# Editing a minibinder against ComGG

The starting design is a 64-residue minibinder that lays three helices against the competence protein ComGG from Bacillus subtilis.

Target sequence: QYISRCMFEKETKELYIGENLLQNGVLLSIRHVLEERKGQEGTQQFLYGRVSYYIHDTSIKEQKEINLRVSTDSGTERTAQIVFDQKQKKLLRWTE

Starting design: NYIRNLPFKILLGSVLGEEDVKEDSFNDVIKKIFDDDDDDDDDEKFKKIMKKNQKLFKKFLKKL

In silico complex, binder last:
Amino acid sequence: QYISRCMFEKETKELYIGENLLQNGVLLSIRHVLEERKGQEGTQQFLYGRVSYYIHDTSIKEQKEINLRVSTDSGTERTAQIVFDQKQKKLLRWTE
Amino acid sequence: NYIRNLPFKILLGSVLGEEDVKEDSFNDVIKKIFDDDDDDDDDEKFKKIMKKNQKLFKKFLKKL
């Protein structure tokens, strides 16, 4: 019973960490696009893990498709894809 | 979704300086961070928000 509760708490914290990292990664990639930084990719270490992203052009010039990868310090990986419109400064789609 | 909402509320607190549960669209966060006309805050504003977010998130995890 105690061991099951510890495992549940660990799993719950891991889910929150992954979500926090993903949200931070989305903002980081949007900054890359809006500041017109060089390159099509980036990475950043945060408190509980690392995020990376890759930016692809689409058939619509102002719209970028961005693939994100999250890796927690404990080894959990998540991915997501967003479509961001840099003219409207608007997130159009978020797929996991 | 309960799991997604809590980290997002922490992000809102990092941006707004107080908790606000009335509006929780991620596009509102983007607008607050990037859609302002003040030209003297660029990299420093973003860095401060991310630092505050990590601090608040760490606090949140300790209370779980």

Helix 1 sits along target Y16 and E19, helix 2 covers a hydrophobic patch around target L27 and I30, and helix 3 stretches from target R37 back to target K13. Residues belong to the binder unless marked as the target's. Each variant is compared with its parent, the best design so far. All structures and outcomes here are computed predictions, not measurements.

## V15→A + E19→K

Can this variant out-bind the parent?

Prediction: No, it ties. Neither position touches the target steadily before or after. Elsewhere, D35 loses its salt bridge to target K89 at no evident cost.

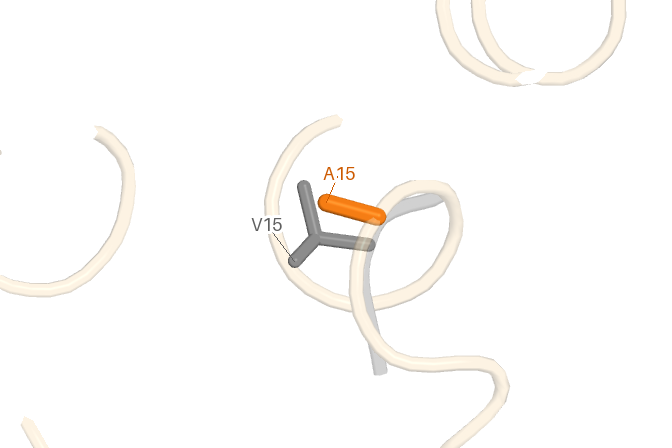
V15→A, with the old side chain gray and the new one orange; target residues, blue when drawn, are too distant here. Only one of the repeated predictions is pictured each time, with dashes for its possible hydrogen bonds; the text counts only contacts that most of the models share.

## P7→M + I10→A

Would these edits be expected to raise or lower binding?

Prediction: Neither, most likely. Methionine keeps proline's contacts with target Y16 and E19 but gives up target N20. Position 10 makes no lasting contact either way.

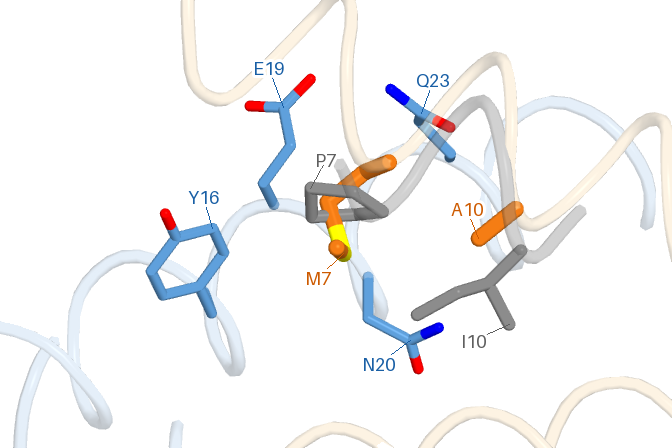
P7→M + I10→A beside target Y16, E19, N20 and Q23.

## Y2→W + L11→T + F57→S

How do these edits alter recognition of the target?

Prediction: Recognition worsens. F57 lies against target Y16, I17, N20 and Y48. Serine offers hydrogen bonds but no longer reaches target I17 or Y48. Position 11 shifts from target L27 to target Q23, and W2 makes no steady contact. Lost hydrophobic packing is a plausible cause, though no edit is isolated.

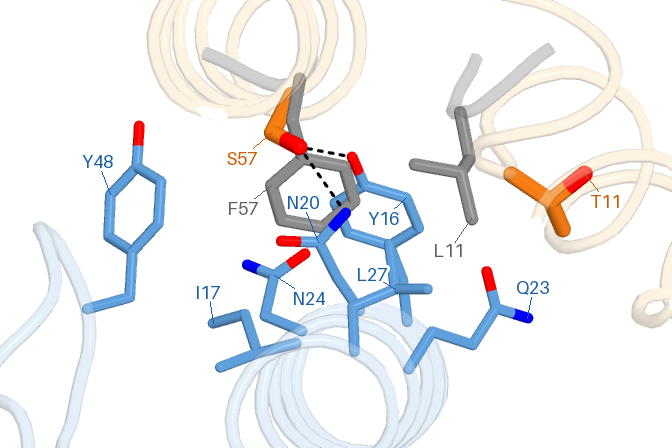
F57→S and L11→T with target Y16, I17, L27 and Y48.

## P7→M + K47→E + N53→Y

Does this variant weaken or strengthen the association?

Prediction: It strengthens it, and becomes the parent. Reversing the charge at position 47, previously out of contact, creates a salt bridge with target R31. Y53 hydrogen-bonds to target Q23 instead of target N20 and N24, while M7 retains proline's partners. Since P7→M appeared in a tie earlier, the other edits seem likelier contributors.

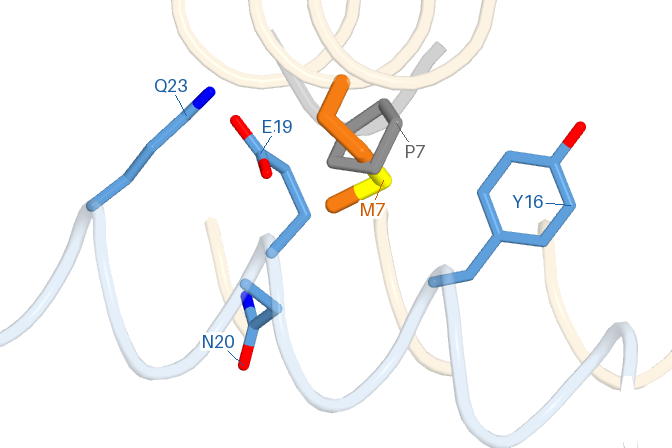
P7→M beside target Y16, E19, N20 and Q23.

## F34→D + F60→T

Can this pair of edits beat the parent?

Prediction: No, it falls far short. Aspartate forms a salt bridge with target K89 but abandons the ring's packing against target I30, R31 and L34. T60 loses touch with target Y16. A new charge pair apparently cannot make up for removing both aromatic rings.

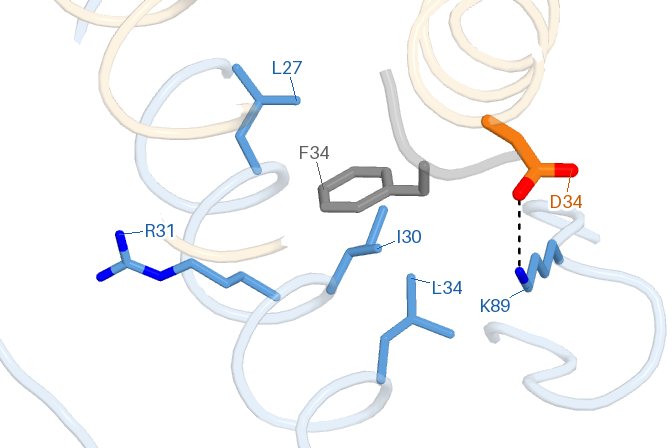
F34→D with target I30, R31, L34 and K89.

## N5→E + S14→A

Should we expect higher or lower binding from these edits?

Prediction: Slightly higher, most likely, and both carry forward. Neither position contacts the target steadily, so the interface offers no explanation. Glutamate and alanine generally suit helices better than asparagine and serine, and may steady helix 1.

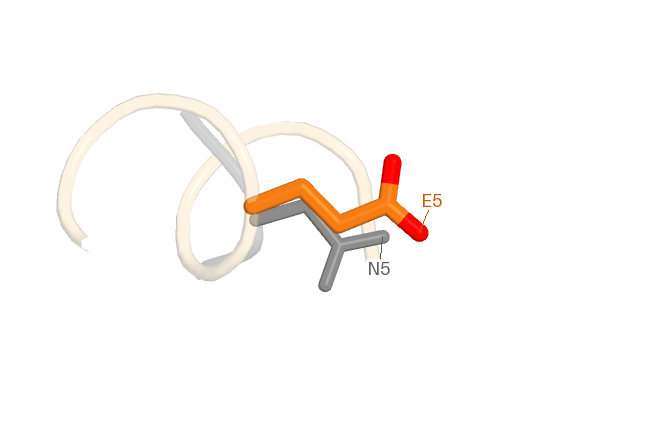
N5→E, with no target residue near enough to draw.

## Y2→V + F34→Y

What happens to recognition with these edits?

Prediction: It is essentially unchanged. Valine drops a faint contact with target Y16. Y34 keeps target L34 and the backbone hydrogen bond to target K89, though it loses target I30 and R31. An aromatic ring here may preserve enough of the fit.

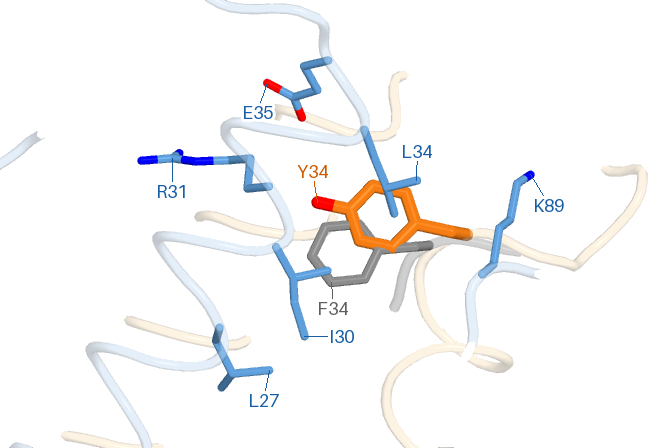
F34→Y with target I30, R31, L34 and K89.

## F8→L + D40→E + D42→A

Do these edits loosen or tighten the association?

Prediction: They tighten it, giving a new parent. L8 grazes target Q23 as phenylalanine did, E40 stays out of contact, and A42 now brushes target E35. The benefit may be indirect: D36 gains a salt bridge to target K89, and Y53 settles against target Q23.

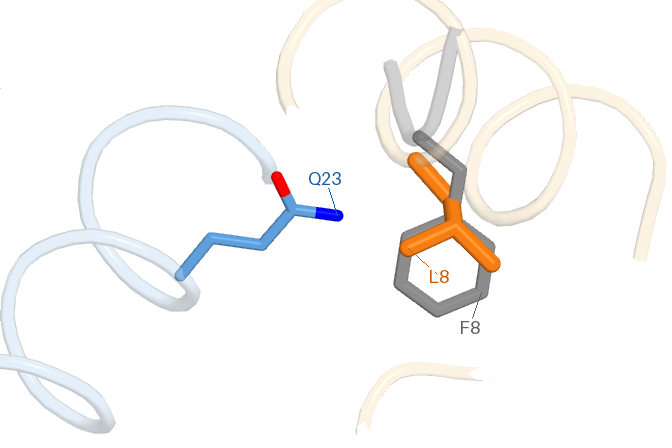
F8→L beside target Q23.

## L11→H + N27→L

Can this variant bind better than the parent?

Prediction: No, it does far worse. Leucine at position 27 cannot form asparagine's hydrogen bond to the backbone of target L91. H11 still meets target L27, but sets a more polar group against that hydrophobic side chain. Either change could contribute.

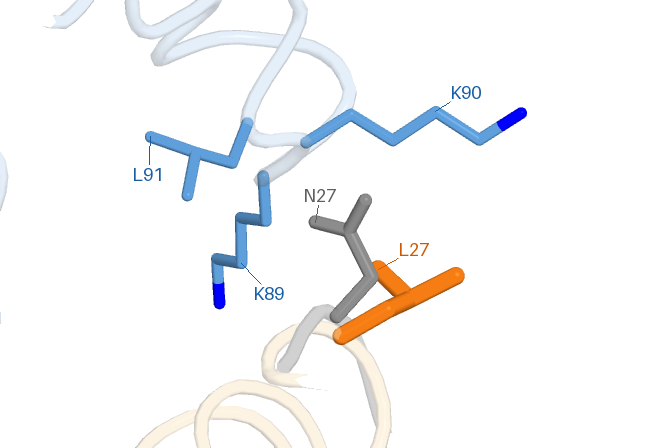
N27→L beside target K89, K90 and L91.

## N27→D + A42→D + K63→S

Would binding be expected to rise or fall with these edits?

Prediction: It would likely stay level. D27 loses asparagine's packing but still accepts the hydrogen bond from target L91. D42 only skims target E35, as alanine did, and position 63 remains off the interface.

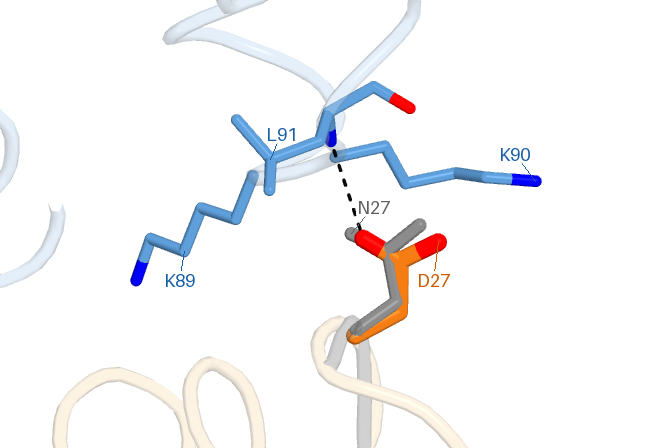
N27→D beside target K89, K90 and L91.

## L8→Y + F26→S + N27→M

How does recognition respond to this combination?

Prediction: It stays about the same. Serine gives up F26's contacts with target Q23, V26, L27 and W94, and M27 loses target K90 and L91. Y8 rests more fully on target Q23, but the contacts hardly explain the tie. Because the hydrogen bond at position 27 is dispensable here, L11→H becomes the stronger suspect in the earlier large drop.

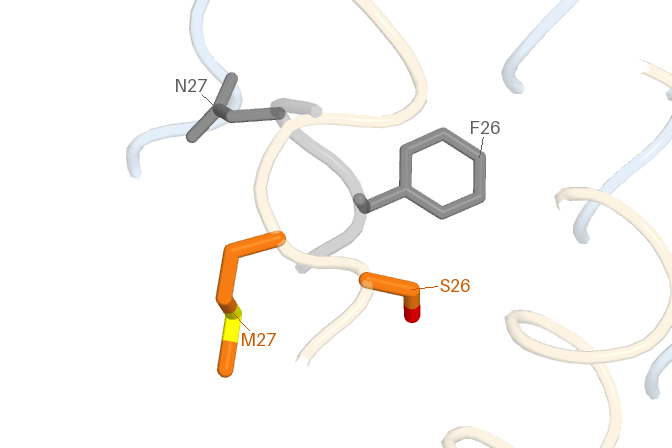
F26→S + N27→M, with the old binder laid onto the new pose and no target residue near enough to draw.

## M7→L + L8→Y

Is the association stronger or weaker in this variant?

Prediction: Weaker. Leucine at position 7 keeps target E19 and N20 but loses target Y16, which the longer, flexible methionine reaches. Y8 again leans on target Q23, as it did in a tie, so the lost contact at position 7 may matter more.

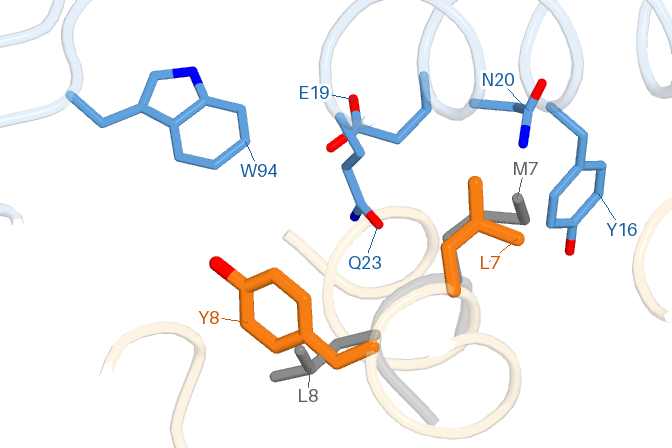
M7→L + L8→Y with target Y16, E19, N20 and Q23.

## I30→Q + K58→L

Can these edits outdo the parent?

Prediction: No, they tie. Q30 still touches target I30 and trades target F84 for a hydrogen bond to the backbone of target K89. L58 keeps target L47 and adds target Y48, while D43 loses its salt bridges. Gains and losses may cancel.

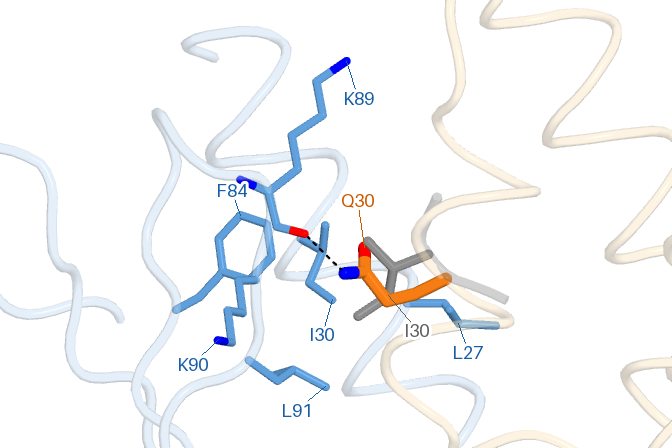
I30→Q among target I30, F84, K89 and L91.

## I3→N + R4→Q + F57→S

Is this trio expected to raise or lower binding?

Prediction: Lower it, most likely. N3 hydrogen-bonds to target Y16 but leaves target L15 and E19. Neutral Q4 forfeits the salt bridges to target E19 and E96, and S57 replaces broad packing with a hydrogen bond to target N20. Both variants carrying F57→S lose ground, suggesting that the ring matters.

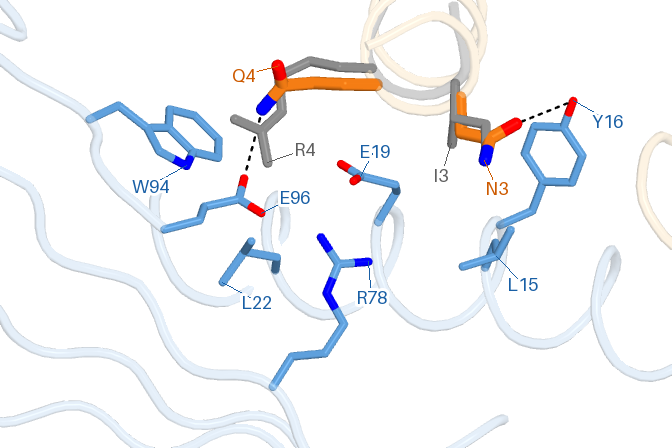
R4→Q and I3→N with target L15, Y16, E19 and E96.

## I3→R + E47→D

How do these edits affect recognition?

Prediction: It worsens. R3 keeps target L15 and Y16 but loses target E19, while the shorter D47 still pairs with target R31. Arginine may suit this partly hydrophobic spot poorly, although D36 also loses its salt bridge elsewhere.

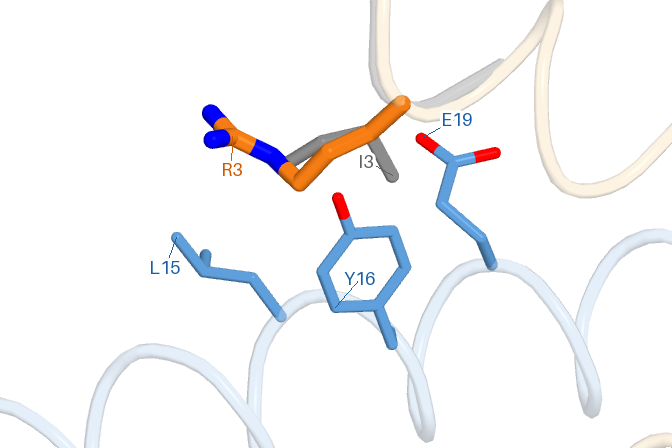
I3→R beside target L15, Y16 and E19.

## I3→N + F34→I + F60→Y

Does this combination strengthen or weaken the association?

Prediction: It weakens it greatly. I34 touches target K89 but leaves target I30, R31 and L34. N3 retains only target Y16, which Y60 also keeps. Hydrophobicity alone may be insufficient at position 34, though I3→N could share the blame.

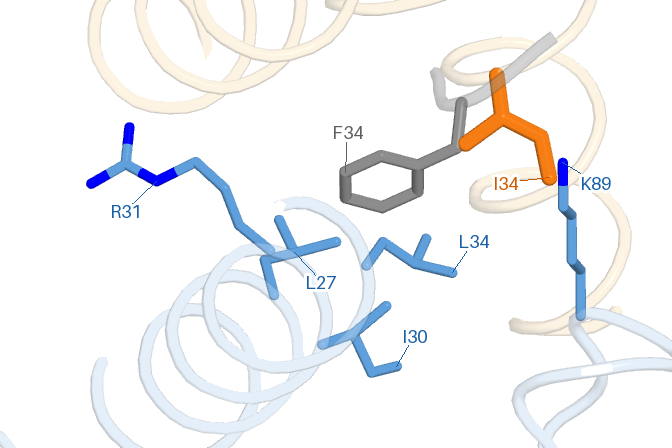
F34→I with target I30, R31, L34 and K89.

## Y2→E + E19→K + I49→T

Can this variant out-bind its parent?

Prediction: No, it draws level. E2 sheds a marginal contact with target Y16, and positions 19 and 49 remain away from the interface, which probably explains the tolerance.

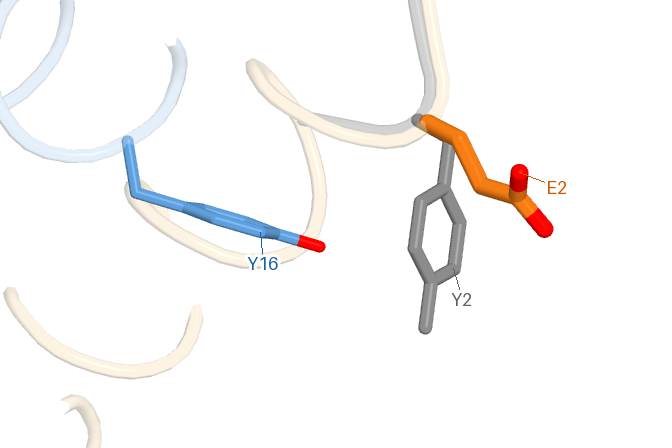
Y2→E near target Y16.

## The resulting design

The best design carries N5→E + P7→M + F8→L + S14→A + D40→E + D42→A + K47→E + N53→Y. It is predicted to bind far better than the start, with a confidently modelled interface.

Final sequence: NYIRELMLKILLGAVLGEEDVKEDSFNDVIKKIFDDDDDEDADEKFEKIMKKYQKLFKKFLKKL

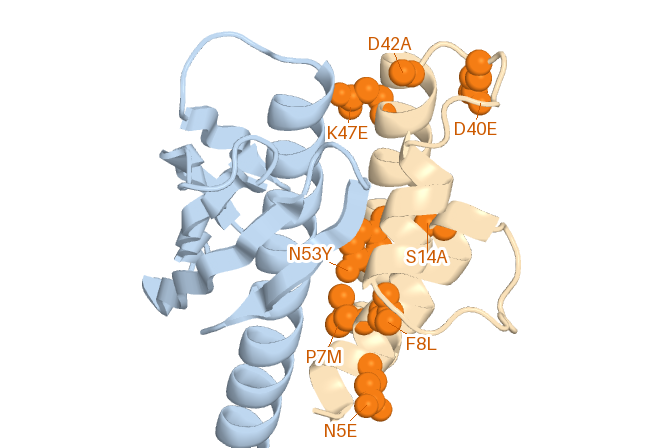
The final complex, with the target pale blue, the binder pale orange and the changed side chains as orange spheres.

## What ComGG wants from a binder

The predictions favor hydrophobic cover around target Y16, supplied by I3, M7 and F57, along with leucine at position 11 against target L27. They also favor an aromatic ring at position 34 beside target L34. Around this packing, they favor complementary charges: R4 facing target E19 and E96, E47 facing target R31, and D36 facing target K89.

Positions 26, 27 and 30 appear more forgiving than their contacts suggest. Because edits always came in groups, each preference is an inference. Within that limit, the predictions argue against removing the rings at positions 34 and 57, or placing polar or charged side chains at positions 3 and 11.